# Redesigning a minibinder against a Micromonospora STAS domain

The starting design was a helical minibinder of 68 residues, and modelling could not place it with confidence on its target, a STAS domain-containing protein from Micromonospora. Every structure and every effect on binding described here was computed, not measured.

Target sequence: MVEFSLTTRQGPVGPVIEVAGDLDMASAPQLRDRLLEVVEAGAGAVVVDLTQVGFVDSSGLGALVLAYKSLREREGWMGLAGVRQPVRKVFSITSVDRVIPLFETVREAEEASPAAVR

Starting binder: MSAEEELEELLSEFSEEERKTLKSLFPRKRKKFRKIFGDSSSSEEAFIKYYAPYLRDLKFIRKYIRNL

The two are predicted to dock like this:
């Protein structure tokens, strides 16, 4: 059983939230609270690393969408990295991938962020 | 509307491929329900009760996103 965990680190364009385990009713509130915390602290760009996430239900999707909405209201940006199949298909089915961009790696998300120094 | 009828209505709004994907996303939860689901109407009823609110939430999220 993969234990759920969250790690926040600072990347070159803003915080990177590293998630491991399942995003379900038991864990999604933790992700929601962490994402809103970094947004409230003034982060203009947030990358969520989902590389070690094997399962996302509607609770997990809701946490990501809420954070995206909060960032959008502040003219911020959110990118998701490392979303694997079959989880990636849930983002497609719900059309979340039409509003929150998905990237293969954290580095690619950070390079695409409007906060990136070019 | 019963939970079974609601589940069938919710599933009818997803394609065959989408339904397959949705059912494959919960291997840990499917293991629990596989012991129940595959053999009797009781296991099917338990699976339906678990999945109906989940599918309703996904449908709601999709509608919300597409209206942004």
């Amino acid at each position: 059983m993969v234990e759920f965990s969250l790690t926040t680190r600072q990347g070159p364009v803003g915080p990177v939230i590293e998630v491991a385990g399942d995003l379900d009713m038991a864990s999604a509130p933790q992700l929601r609270d962490r994402l809103l915390e970094v947004v409230e602290a003034g982060a203009g760009a947030v990358v969520v690393d989902l590389t070690q996430v094997g399962f996302v239900d509607s609770s997990g999707l809701g946490a990501l969408v809420l954070a995206y909405k909060s960032l959008r209201e502040r003219e911020g940006w959110m990118g998701l990295a490392g979303v694997r199949q079959p989880v990636r298909k849930v983002f497609s089915i719900t059309s979340v991938d039409r509003v929150i961009p998905l990237f293969e790696t954290v580095r690619e998300a950070e390079e695409a962020s409007p906060a990136a120094v070019r | 509307m019963s939970a079974e009828e609601e589940l069938e209505e919710l599933l009818s709004e997803f394609s065959e491929e989408e339904r397959k994907t949705l059912k494959s996303l919960f291997p840990r939860k499917r293991k629990k329900f596989r012991k129940i689901f595959g053999d009797s109407s009781s296991s099917e009823e338990a699976f339906i009760k678990y999945y109906a609110p989940y599918l309703r939430d996904l449908k709601f999220i999709r509608k919300y996103i597409r209206n942004l």

## Positions on three binder helices

Round 1 changed Ile65 to Val in the binder's fourth helix; without a settled pose, the isoleucine had no known partners. With this change introduced, the prediction was steady binding, and the start remained the running best. The valine lay against target Val65, Ser95, Val96 and Val99, a largely hydrophobic patch, though those contacts brought no evident gain.

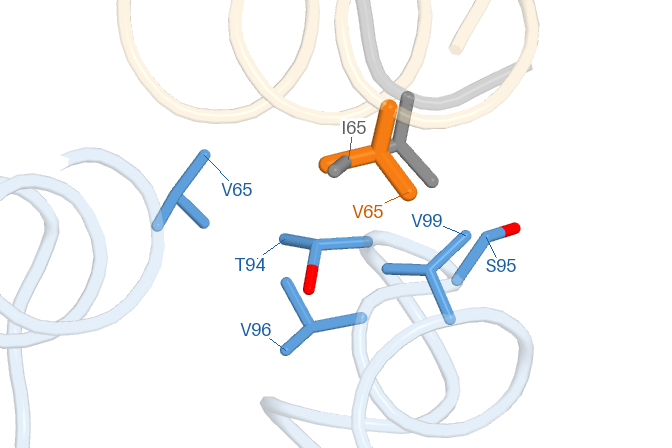
Ile65 to Val near target Val65, Ser95, Val96 and Val99, with the old side chain gray, the new one orange and target residues blue. These views use one predicted model apiece and draw its polar contacts as dashes; a bond that most other predictions lack is treated as absent in the text.

Round 2 changed Thr21 to Glu in the second helix, again with no contacts to go on. The call was flat predicted binding, so the change was dropped. The binder still had no reliable placement, leaving the added charge hard to interpret.

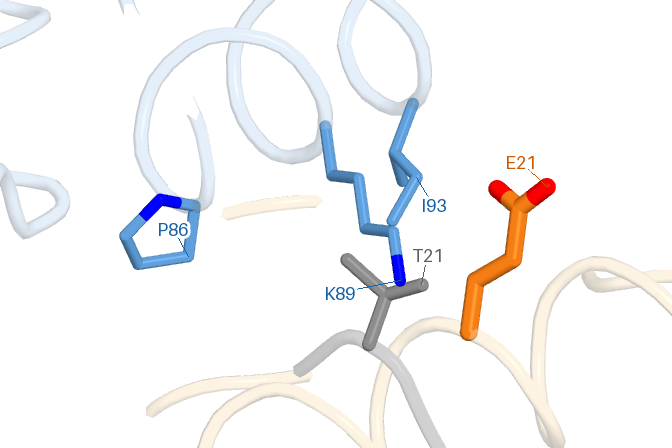
Thr21 to Glu, with target Pro86, Lys89 and Ile93.

Round 3 changed Lys29 to Gln in the third helix, where the lysine's partners were likewise unknown. With glutamine included, the binder was predicted to outbind the running best, and it took over that role. Gln29 rested on target Phe55. A neutral amide may have settled against that ring more easily than another charge from this very basic stretch of the binder.

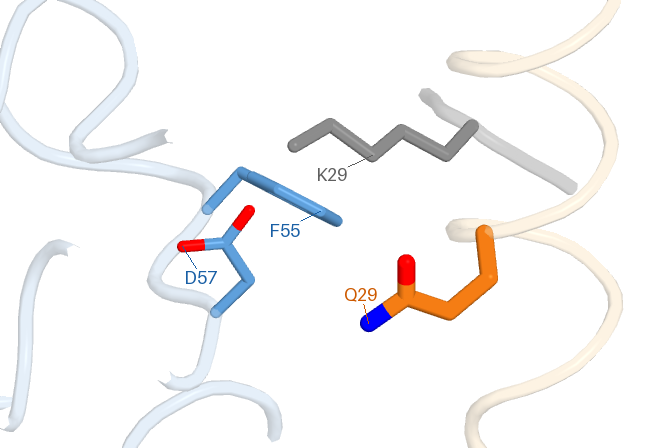
Lys29 to Gln near target Phe55 and Asp57, with the old binder laid onto the new pose.

## The fourth helix and the tail

Round 4 changed the binder's last residue, Leu68, to Gln. The leucine had packed against target Arg72 and Val99. Assuming this change, the complex was expected to be less stable, and leucine stayed. The pose became uncertain, suggesting that a nonpolar side chain helped pin the tail against the valine and the arginine's hydrocarbon stem.

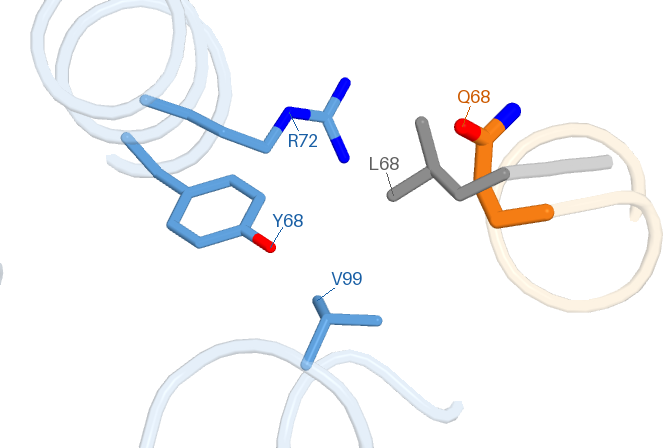
Leu68 to Gln, with target Tyr68, Arg72 and Val99.

Round 5 changed Leu58 to Glu, at a fourth-helix position that leaned on target Ser58 and Thr94. So altered, the binder was predicted to bind far less readily, and the change was discarded. No dependable pose remained. Burying a carboxylate means stripping away its water, a cost this site probably could not repay.

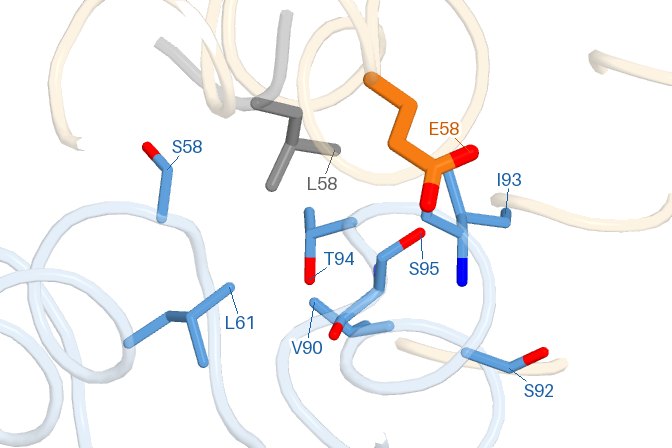
Leu58 to Glu near target Ser58, Leu61, Val90 and Thr94, with the variant laid onto the earlier pose.

Round 6 changed Lys63 to Arg; the lysine had made no lasting contact with the target. I'd call this one neutral for predicted binding, and it was not kept. Arginine found no partner either, as expected for a position facing solvent. A hydrogen bond from binder Ser24 to target Lys89 disappeared at little apparent cost.

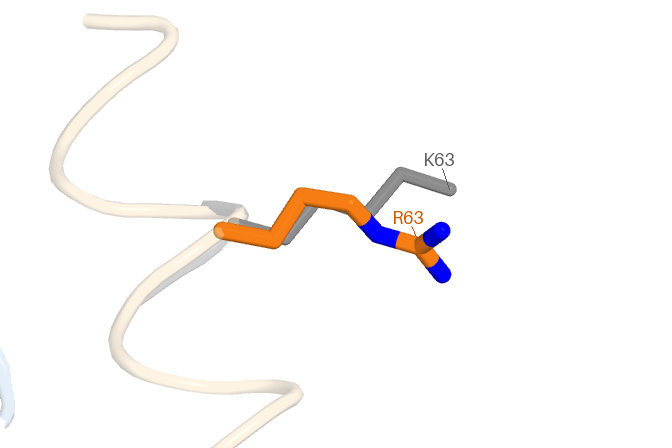
Lys63 to Arg, with no target residue close enough to draw.

Round 7 changed Arg66 to Asn. The arginine had hydrogen-bonded to target Ser95 while sitting near the like charge of target Arg98. Introducing asparagine gave steady predicted binding, so the running best stood. Asn66 only grazed those residues, and losing the bond may have been offset by relieving the repulsion.

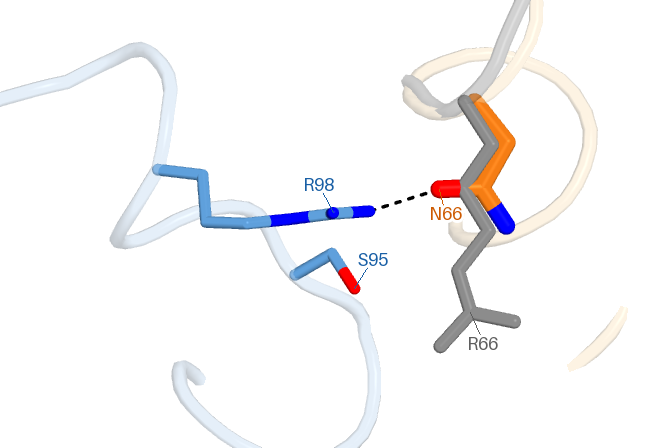
Arg66 to Asn, with target Ser95 and Arg98.

## The loop after the second helix

Round 8 changed binder Leu25 to Ile. The leucine had brushed target Pro86, Lys89 and Val90. Here the computed call was that binding went down, and the change was rejected. Ile25 kept no consistent contact, and binder Lys32 lost its packing on target Asp24 and Phe55, hinting at a shift in the neighbouring helix.

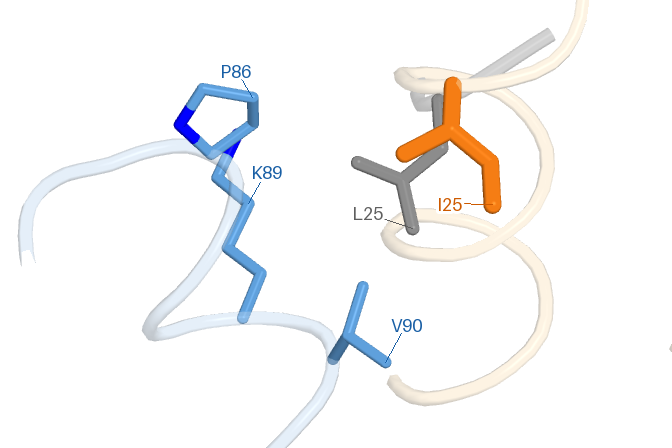
Leu25 to Ile, with target Pro86, Lys89 and Val90.

Round 9 changed the same lightly touching Leu25 to Thr. With threonine in place, the binder was predicted to track the running best closely, and leucine was retained. Thr25 also fell out of contact. Binder Ser24 lost its hydrogen bond to target Lys89, while binder Arg62 gained one to the backbone of target Ile93. Threonine and isoleucine both branch near the backbone, so branching alone could not explain their different outcomes; the new bond may have compensated.

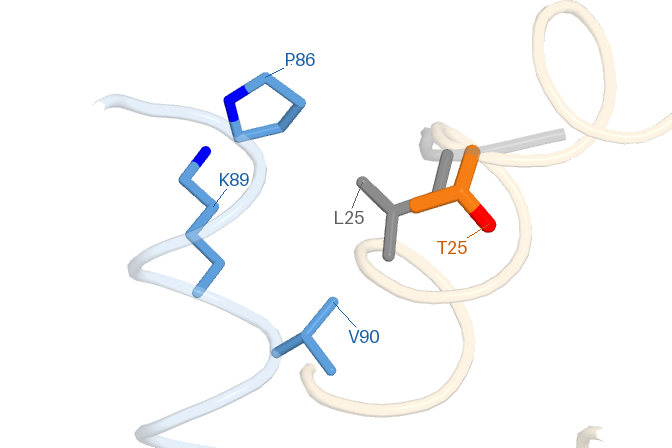
Leu25 to Thr, with target Pro86, Lys89 and Val90.

## Around target Phe55, Ser58 and Thr94

Round 10 combined Gln29 to Glu, Ile61 to Phe and Leu68 to Asp. On the target, Gln29 had touched Phe55, Ile61 had touched Leu61 and Thr94, and Leu68 had touched Arg72 and Val99. Assuming all three changes, the modelled complex was far less stable, and none was adopted. The binder lost its defined position. New charges and added bulk were both plausible causes, which this round could not separate.

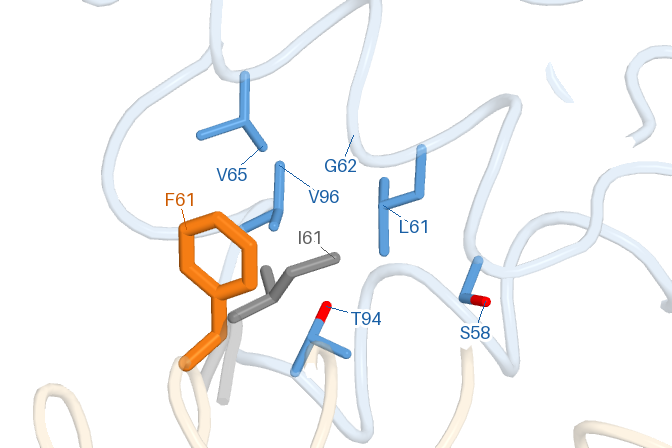
Ile61 to Phe near target Leu61, Gly62, Val65 and Thr94, with the variant laid onto the earlier pose.

Round 11 changed binder Arg62, which had lain against target Thr94, to Val. The resulting binder was expected to engage the target far less readily, so arginine stayed. The placement was no longer trustworthy. Valine probably lacked the reach of arginine's long stem, and it is also a poorer helix former.

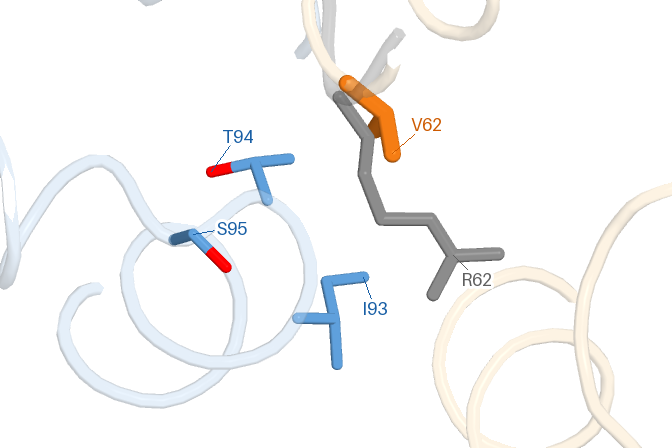
Arg62 to Val, with target Ile93, Thr94 and Ser95.

Round 12 changed binder Tyr54 to Asn; the ring had packed against target Ser58. I'd call this a predicted winner for binding, and it became the running best, with Gln29 carried along. Asn54 hydrogen-bonded to both the backbone and the side chain of that serine. A small amide seemed to satisfy this polar spot better than a bulky ring had.

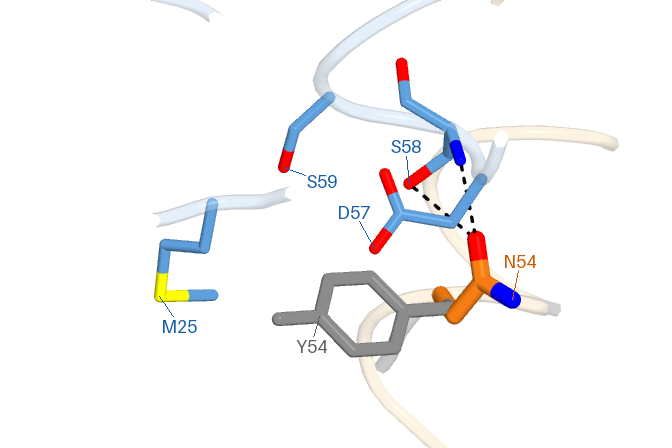
Tyr54 to Asn, with target Met25, Asp57, Ser58 and Ser59.

Round 13 changed binder Ile61 to Phe on its own, where isoleucine had contacted target Leu61 and Thr94. Introducing it gave much looser predicted binding, and it was set aside. No convincing pose survived, probably because the ring was too large for the space. This change alone might therefore have accounted for round 10.

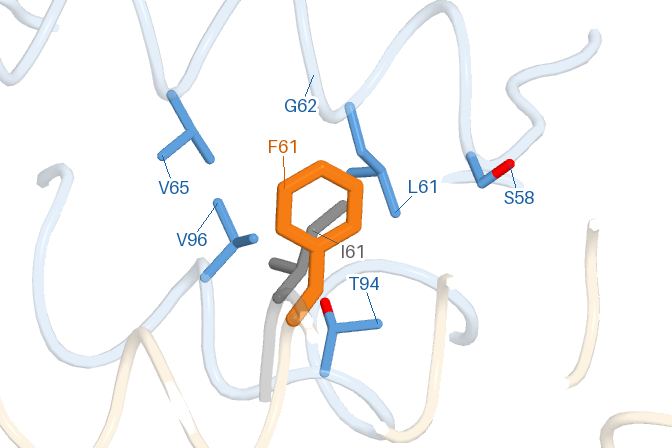
Ile61 to Phe, with target Ser58, Leu61, Gly62, Val65 and Thr94.

Round 14 changed binder Leu58, still resting on target Ser58 and Thr94, to Gln. The call was that predicted binding fell sharply, leaving the running best in place. The pose again became unreliable. Since neutral glutamine fared as badly as glutamate, the trouble seemed to go beyond charge to the loss of hydrophobic packing.

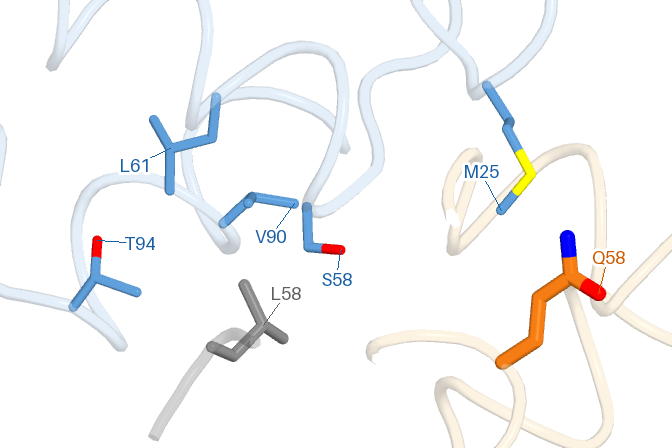
Leu58 to Gln near target Ser58, Leu61, Val90 and Thr94, with the variant laid onto the earlier pose.

Round 15 combined Lys32 to Glu, Leu58 to Tyr and Arg66 to Lys. Lys32 had formed salt bridges with target Asp22 and Asp24 and packed on the latter and on Phe55. Leu58 had met target Ser58 and Thr94, and Arg66 had hydrogen-bonded to target Ser95. With these included, the binder was predicted to outbind the running best by a wide margin, and all three were carried forward.

Glu32 had no stable contact and Lys66 only skimmed target Ser95, but Tyr58 kept leucine's partners and added target Leu61 and Val90. Elsewhere, binder Leu25 settled onto target Val90, and binder Phe26 onto target Phe55 and Asp57. Binder Arg28 left target Pro86, and binder Ile61 left target Thr94. A broad ring filling a hydrophobic hollow was a plausible explanation, but no variant isolated tyrosine's contribution.

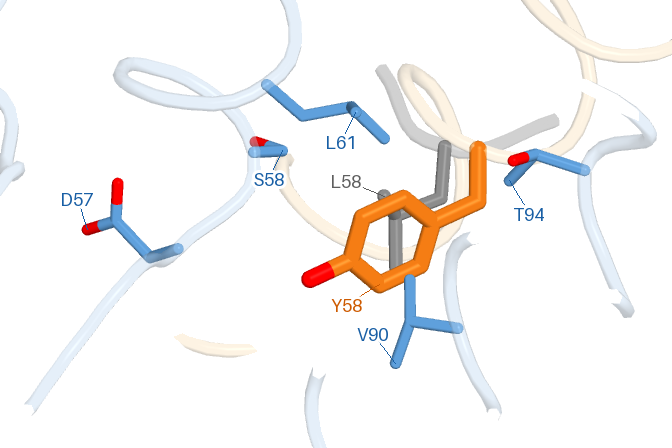
Leu58 to Tyr, with target Asp57, Ser58, Leu61, Val90 and Thr94.

## The edges near target Ile93, Lys69 and Arg72

Round 16 combined Glu18 to Ser, Tyr64 to Leu and Ile65 to Phe. On the target, Glu18 had packed against Ile93, Tyr64 against Val65 and Lys69, and Ile65 against Ser95 and Val99. Assuming this set, the complex was computed to be far less stable, and the set was dropped. The binder could no longer be placed firmly. The smaller side chains may have left gaps, or phenylalanine may have crowded a site that had accepted valine; the blame could not be assigned.

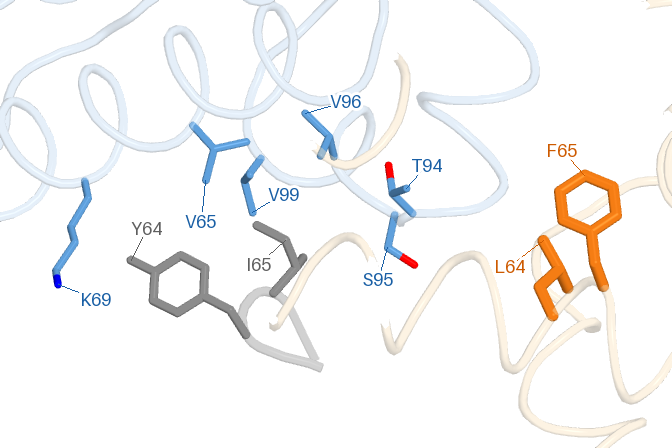
Ile65 to Phe and Tyr64 to Leu near target Val65, Lys69, Ser95 and Val99, with the variant laid onto the earlier pose.

Round 17 changed binder Leu68, by then packed on target Arg72, to Lys. With this change the binder was predicted to bind far less readily, so leucine remained. The pose lost its certainty. As with glutamine, nonpolar packing was probably weakened, and lysine may also have been repelled by the arginine.

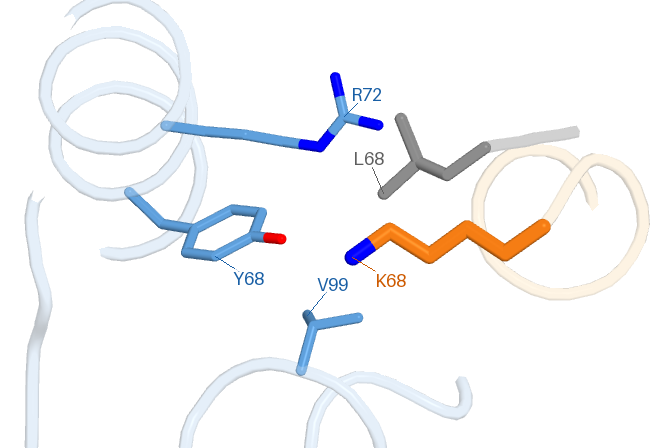
Leu68 to Lys near target Tyr68, Arg72 and Val99, with the variant laid onto the earlier pose.

## What the target wants

The best design overall came from round 15 and carried Lys29 to Gln, Lys32 to Glu, Tyr54 to Asn, Leu58 to Tyr and Arg66 to Lys. It had a confidently modelled interface and far better predicted binding than the start.

Final binder: MSAEEELEELLSEFSEEERKTLKSLFPRQRKEFRKIFGDSSSSEEAFIKYYAPNLRDYKFIRKYIKNL

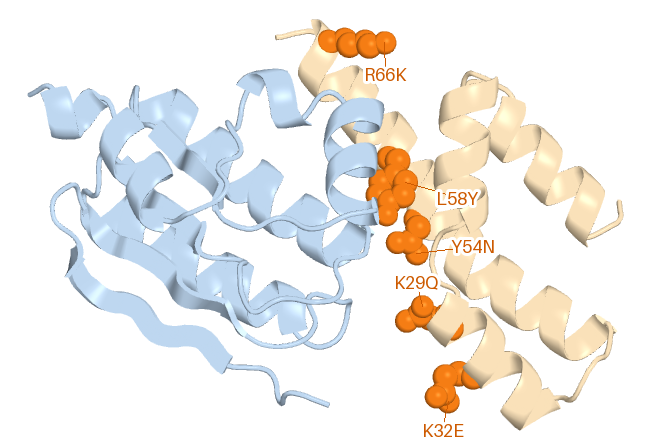
The whole final complex, with the target pale blue, the binder pale orange and side chains differing from the start as orange spheres.

The predictions favored an interface built on the binder's fourth helix. They preferred a small hydrogen-bonding amide at binder position 54, facing target Ser58, and a large, mostly nonpolar side chain at 58, over target Leu61, Val90 and Thr94. Further along the binder, they favored isoleucine at 61, arginine's reach at 62, a compact aliphatic residue at 65 and leucine at 68.

Neutral glutamine was preferred to lysine at binder position 29, beside target Phe55. In the final model, binder Phe14, Glu18, Thr21 and Leu22 also surrounded target Ile93, binder Arg28 formed a salt bridge with target Asp22, and binder Tyr64 covered target Val65 and Lys69, although the need for these contacts was not established. Binder positions 63 and 66 tolerated the substitutions tried.

The changes to avoid in the binder, by these predictions, were glutamate or glutamine at 58, phenylalanine at 61, valine at 62, polar or charged residues at 68 and isoleucine at 25.